# Designing a nanobody against a Campylobacterales acyltransferase

A loop phenylalanine marks this site on the target, a Campylobacterales acyltransferase, and leucines and isoleucines from the starting nanobody gather around it. All structures and binding effects described here come from computation, not measurement.

Target sequence: GYIIVKKRTYINNNFALTALRHKITIGENCFIGVNFQALNADFHGIRIKERSNYDAIKSTDIDIGDDCFIGNNVIILKGVKLGRGCVVAAGSVVTQSFEADSLIAGNPARLVRRIEQ

Starting nanobody: QVQLQESGGGLVQPGGSLRLSCAASGSILLILAMGWYRQAPGKQREQVATITIIGRTYYADSVKGRFTISRDNAKNTVYLQMNSLKPEDTAVYYCNAAGELRGGAVEDSWGQGTQVTVSS

In silico complex, binder last:
Amino acid sequence: GYIIVKKRTYINNNFALTALRHKITIGENCFIGVNFQALNADFHGIRIKERSNYDAIKSTDIDIGDDCFIGNNVIILKGVKLGRGCVVAAGSVVTQSFEADSLIAGNPARLVRRIEQ
Amino acid sequence: QVQLQESGGGLVQPGGSLRLSCAASGSILLILAMGWYRQAPGKQREQVATITIIGRTYYADSVKGRFTISRDNAKNTVYLQMNSLKPEDTAVYYCNAAGELRGGAVEDSWGQGTQVTVSS
Repeated sequence: GYIIVKKRTYINNNFALTALRHKITIGENCFIGVNFQALNADFHGIRIKERSNYDAIKSTDIDIGDDCFIGNNVIILKGVKLGRGCVVAAGSVVTQSFEADSLIAGNPARLVRRIEQ
Repeated sequence: QVQLQESGGGLVQPGGSLRLSCAASGSILLILAMGWYRQAPGKQREQVATITIIGRTYYADSVKGRFTISRDNAKNTVYLQMNSLKPEDTAVYYCNAAGELRGGAVEDSWGQGTQVTVSS
């Protein structure tokens, strides 16, 4: 897999970006807190009878748009696409995609509100 | 637990300028977004401008090009520079902040409002 982190993006200490076969892309000018994790595959969800079959692991791109703020201790799972300018509160577990300029929080993360009302 | 203190409202002639300020204080982890809303008599409260922690901005169409929102992170303060004021900008202006709380929740806080009157 490929990991692309675009210019002027800051990722604080103790991050983990794990890309299997597909991409993880982080846009320009993002600020990402400590202990960030992005996992584009279900490593912990492998069935016991399939655990020796590397190809059975499902993976899907992760795409974080430009100008996002991601708080400390956030986890992003496979297939998540965050639009430009999203703000992710600390401790969130992001399992679904959100449009540009969304303020999101929680485990699982939910829309708190759009920046534009 | 965010407290918001607004200032800078007043009476101004059409074409004039005002600068609103809103200082945030209290026990908080981070303020993720700050902004201004307004409510004129007989009308619903409407969003005027918002700025996020990373500096992205939103403006209502009615104020684009005339109003500028900015943020001083060191002071936890948001400003609204209002130029070319019109009578239809007359309203009570409210500061808003979306703050992180302990436990990961996000809460919106509101100031008490400051009156802006544009009188011909």

Numbering is sequential along each chain. Every mutation is in the binder, whose binding loops are CDR1, CDR2 and CDR3.

1. What comes of changing valine 106 to alanine, where CDR3 rests on target Val112? The variant ranks far worse than the start. Alanine only grazes target Ala105 and Val112, and binder Leu30 leaves target Phe69. The lost packing probably outweighs a new backbone hydrogen bond between binder Gly104 and target Gly106.

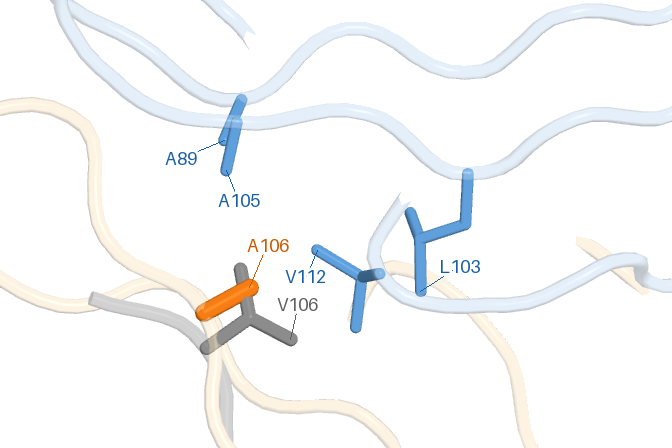
Valine 106 (gray) to alanine (orange), with target Ala89, Leu103, Ala105 and Val112 in blue. Each close-up shows one of several predicted models, with close polar atoms joined by dashes; the description keeps to bonds found in a majority of the models.

2. Binder Ile54 touches target Cys30, Asp67 and Phe69, while binder Asp108 forms a salt bridge with target Arg113. How does isoleucine 54 to valine fare with aspartate 108 to glutamine? The pair scores far below the start. Valine keeps only Phe69, and hydrogen bonds from binder Gln108 and Tyr37 replace the bridge. Either loss could be responsible.

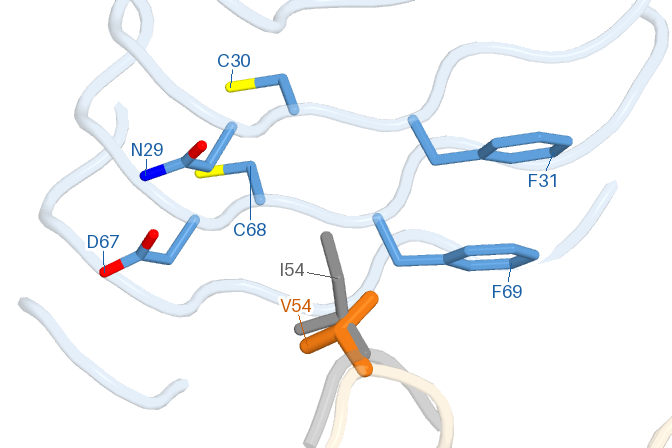
Isoleucine 54 to valine, beside target Cys30, Asp67 and Phe69.

3. What about isoleucine 54 to threonine, on that same patch, plus glutamate 100 to aspartate, against target Ala89 and Ala90? This ranks worse than the start. Aspartate preserves glutamate's contacts and neighboring CDR3 residues gain others, but threonine holds only target Phe69. Reduced CDR2 packing is a plausible cause, though not isolated.

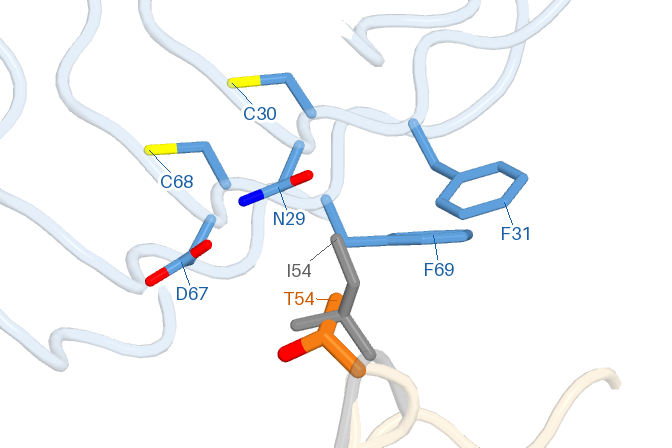
Isoleucine 54 to threonine, beside target Cys30, Asp67 and Phe69.

4. Binder Leu32 sits among target Phe69, Val87, Ala89 and Leu103, and binder Tyr58 leans on target Glu116. What follows from leucine 32 to aspartate with tyrosine 58 to phenylalanine? Binding is predicted to weaken greatly, and the nanobody cannot be reliably placed. Burying a charge in a hydrophobic patch seems the likelier cause.

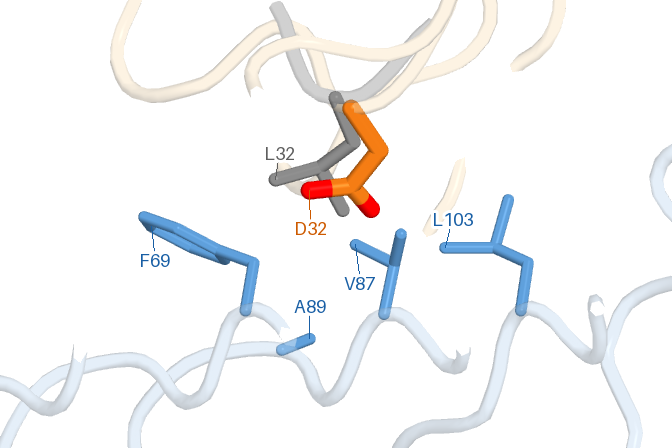
Leucine 32 to aspartate, overlaid on the earlier pose with target Phe69, Val87, Ala89 and Leu103.

5. In CDR2, Ile53 touches target Phe69 and Arg56 forms salt bridges with target Asp67 and Asp101. How do isoleucine 53 to proline and arginine 56 to phenylalanine fare together? They rank far worse than the start, leaving the binding geometry uncertain. Proline may distort the loop, and phenylalanine cannot replace the charge pairing.

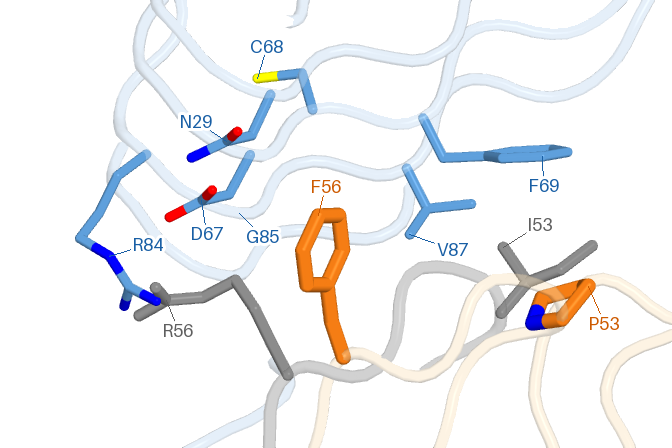
Isoleucine 53 to proline and arginine 56 to phenylalanine, near target Asp67, Phe69 and Arg84.

6. Binder Ala33 grazes target Arg113 and Ile115, while binder Glu100 lies on target Ala89 and Ala90, hydrogen bonding to the latter's backbone. What do alanine 33 to valine and glutamate 100 to glutamine bring? The variant ranks better and becomes the best design so far. Valine now rests against Ile115, and glutamine keeps glutamate's contacts. Fuller packing, removal of a charge beside nonpolar residues, or both may help.

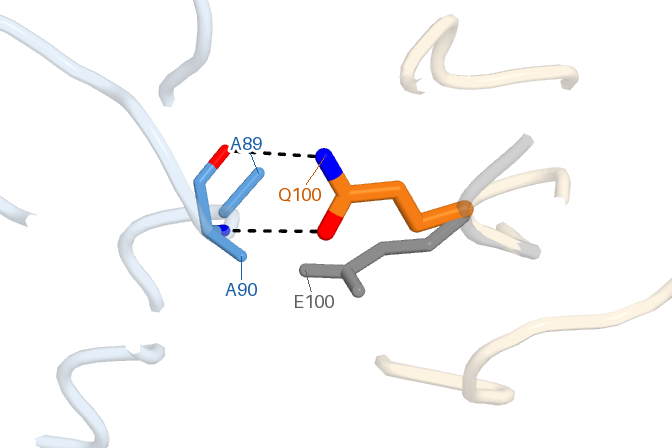
Glutamate 100 to glutamine, beside target Ala89 and Ala90.

7. In this design, Tyr58 of CDR2 hydrogen bonds to target Asp101 and touches target Ile115 and Glu116. What does tyrosine 58 to histidine do? It is predicted to be helpful and joins Val33 and Gln100 in the best design so far. Histidine contacts only Glu116, now with a hydrogen bond, so the smaller polar ring may suit that acidic neighbor.

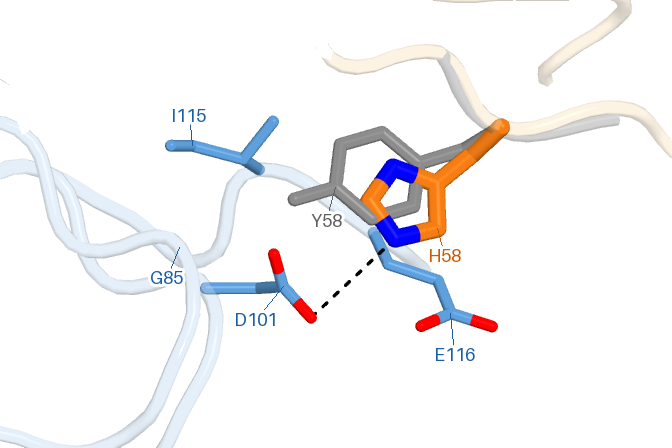
Tyrosine 58 to histidine, near target Asp101, Ile115 and Glu116.

8. What happens with isoleucine 54 to phenylalanine, at a position now touching target Asp67, Cys68 and Phe69? The variant scores far below the best design so far. The ring keeps Phe69 but trades the others for target Asn29, Cys30 and Phe31. Binder Leu32 loses Phe69, suggesting that the bulk disturbs nearby packing.

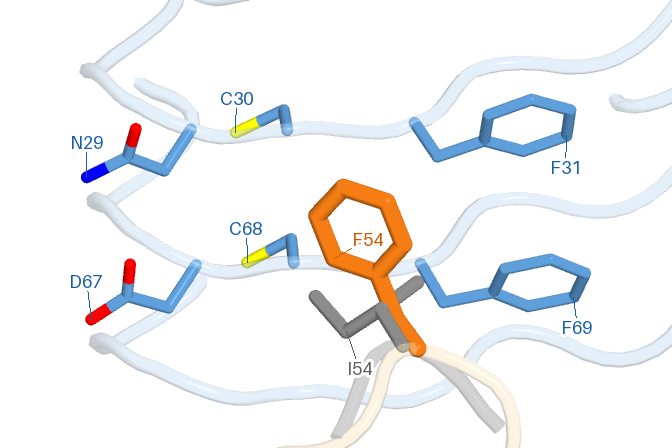
Isoleucine 54 to phenylalanine, near target Asn29, Phe31 and Phe69.

9. And isoleucine 54 to tyrosine, starting from those same contacts? It ranks far worse. Tyrosine meets the same residues as phenylalanine, and binder Leu32 again loses target Phe69. With the valine and threonine variants, this suggests a preference for isoleucine's size and shape.

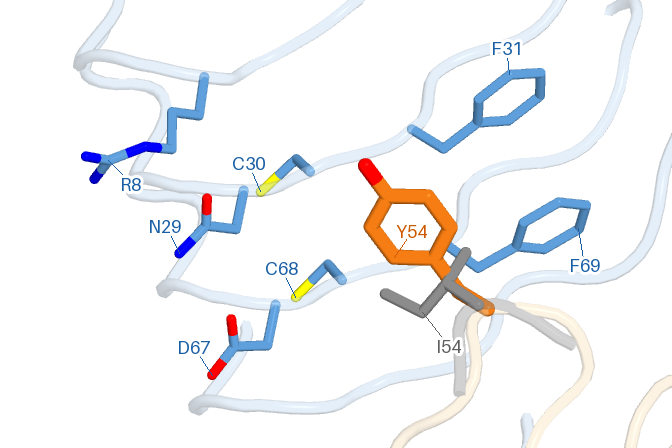
Isoleucine 54 to tyrosine, near target Arg8, Asn29, Phe31 and Phe69.

10. How does alanine 98 to glycine fare, where CDR3 lightly brushes target Leu103 and Arg113? It is predicted to be very harmful. The faint Leu103 contact disappears, which hardly explains so large an effect; glycine may loosen the loop.

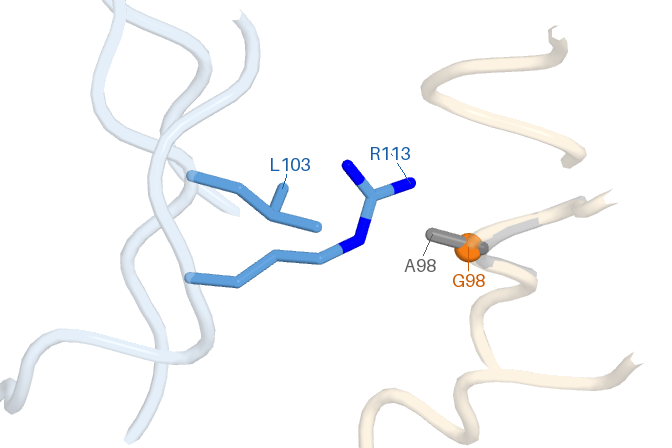
Alanine 98 to glycine, beside target Leu103 and Arg113.

11. What about alanine 98 to proline, at the same light contact? The variant ranks far worse and yields no dependable model of the complex. Proline restricts the backbone and removes an amide hydrogen, possibly misshaping the base of CDR3.

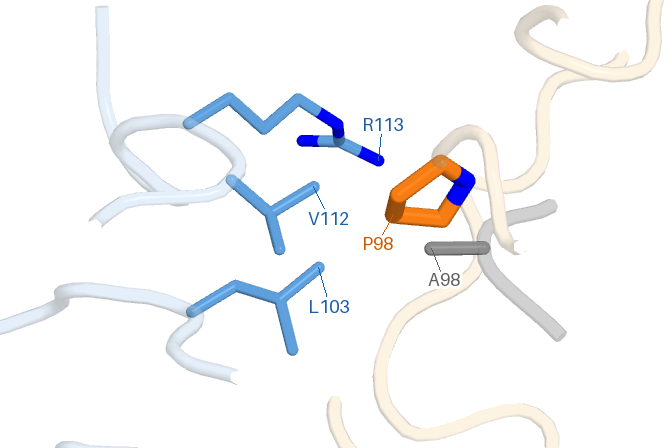
Alanine 98 to proline, overlaid on the earlier pose with target Leu103, Val112 and Arg113.

12. Binder Arg56 pairs with target Asp67 and Asp101 but also lies near the target's positive Arg84. What does arginine 56 to aspartate do? It is predicted to weaken binding sharply, and no clear bound arrangement emerges. Repulsion from the aspartates probably outweighs any attraction to Arg84.

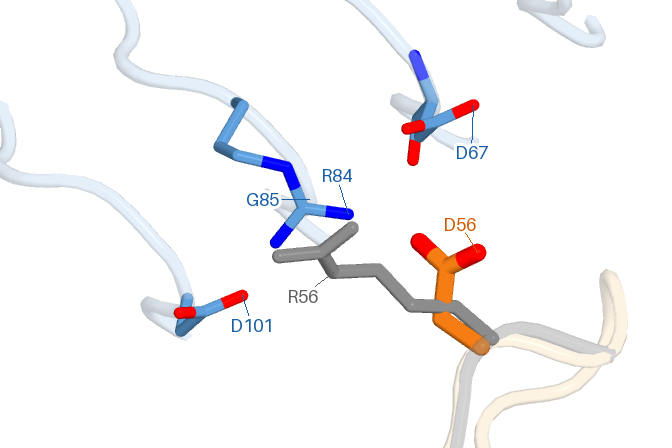
Arginine 56 to aspartate, among target Asp67, Arg84 and Asp101.

13. Binder His58 hydrogen bonds to target Glu116, and binder Gln100 to the backbone of target Ala90. What comes of histidine 58 to tyrosine with glutamine 100 to leucine? The pair scores far below the best design so far. Both bonds vanish, and leucine scarcely reaches Ala90. Tyrosine already ranks below histidine, and leucine probably adds to the cost.

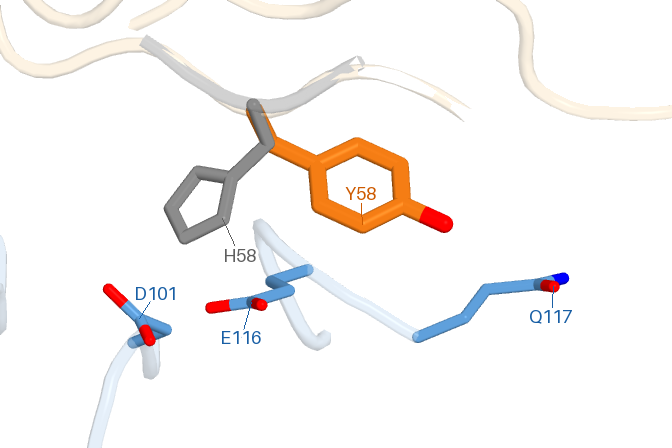
Histidine 58 to tyrosine, near target Asp101, Glu116 and Gln117.

14. Binder Leu29 skims target Ala90, as binder Ala98 does target Leu103 and Arg113. How do leucine 29 to phenylalanine and alanine 98 to leucine fare? Together they rank far worse. Leu98 makes fuller contact, but binder Val106 loses its packing against target Ala105, as does binder Asp108 against Arg113. Leucine may crowd CDR3, although Phe29 could contribute.

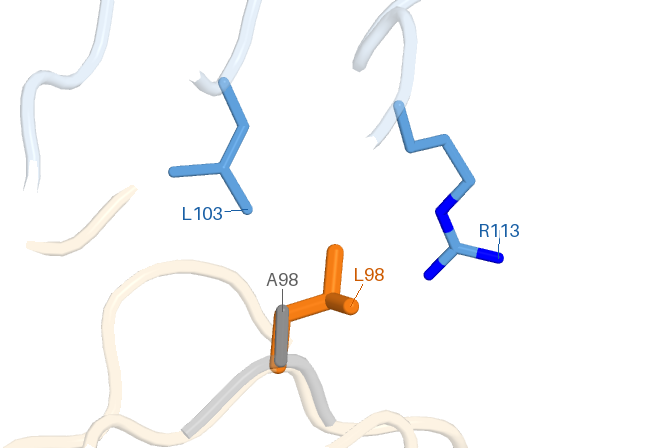
Alanine 98 to leucine, beside target Leu103 and Arg113.

15. What does leucine 30 to histidine do, where CDR1 meets target Phe69? It is predicted to be harmless, ranking about the same, and is not carried forward. Histidine finds no lasting partner, and binder His58 loses its hydrogen bond to target Glu116. Leucine's contact appears dispensable, and that bond alone may not explain the advantage of His58.

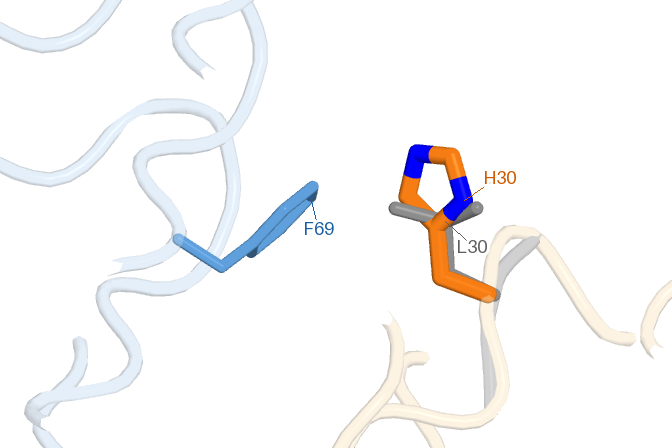
Leucine 30 to histidine, beside target Phe69.

16. What about isoleucine 53 to valine, against target Phe69, with glutamine 100 to arginine, against target Ala89 and Ala90? The variant scores far below the best design so far, and its placement is uncertain. A long, charged arginine may fit poorly by the alanines, but valine's effect cannot be separated.

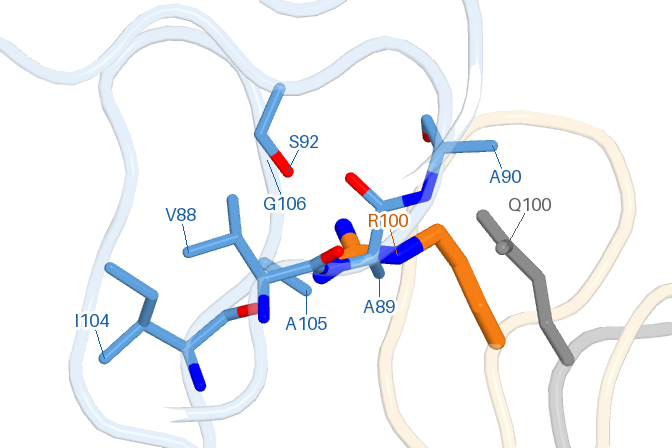
Glutamine 100 to arginine, overlaid on the earlier pose with target Ala89 and Ala90.

17. How does threonine 52 to leucine fare, where CDR2 lies against target Val87 and Ile115? It ranks far worse. Leucine keeps both partners, while binder Arg56 leaves target Gly85 and gains a salt bridge to target Glu116. These contacts offer no clear explanation, though the larger side chain may shift the loop.

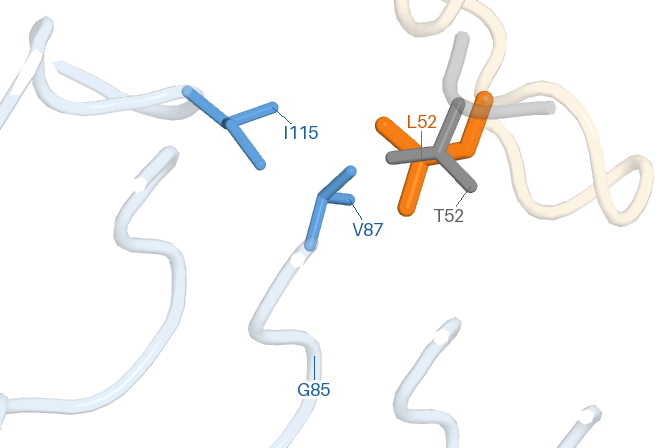
Threonine 52 to leucine, near target Gly85, Val87 and Ile115.

The best design overall is variant 7, which ranks better than the start and has a confidently predicted interface. It carries alanine 33 to valine, tyrosine 58 to histidine and glutamate 100 to glutamine.

Final sequence: QVQLQESGGGLVQPGGSLRLSCAASGSILLILVMGWYRQAPGKQREQVATITIIGRTHYADSVKGRFTISRDNAKNTVYLQMNSLKPEDTAVYYCNAAGQLRGGAVEDSWGQGTQVTVSS

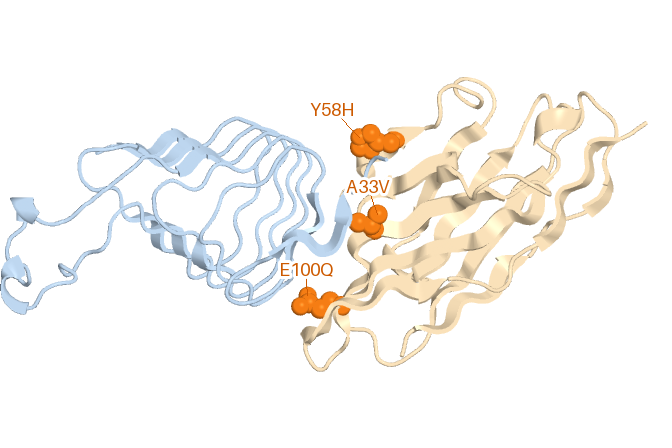
The final complex, with the target pale blue, the binder pale orange and the mutated side chains as orange spheres.

The predictions favor a closely fitted aliphatic center: binder Leu32, Ile53 and Ile54 around target Phe69, binder Val33 and a compact Thr52 against target Ile115, and binder Val106 on target Ala105 and Val112. Around it they favor matched polar groups, with binder Arg56 facing target Asp67 and Asp101, binder His58 by target Glu116, and the binder's neutral Gln100 bonding to the backbone of target Ala90. Binder Asn96 and Asp108 hold target Arg113, while framework Gln47, never varied, bonds to the target's terminal backbone.

Single mutations argue against aromatic rings at binder position 54, an acid at 56, leucine at 52, alanine at 106, and glycine or proline at 98. Paired mutations suggest, less firmly, avoiding a charge at 32, smaller residues at 54, leucine or arginine at 100, and loss of the acid at 108.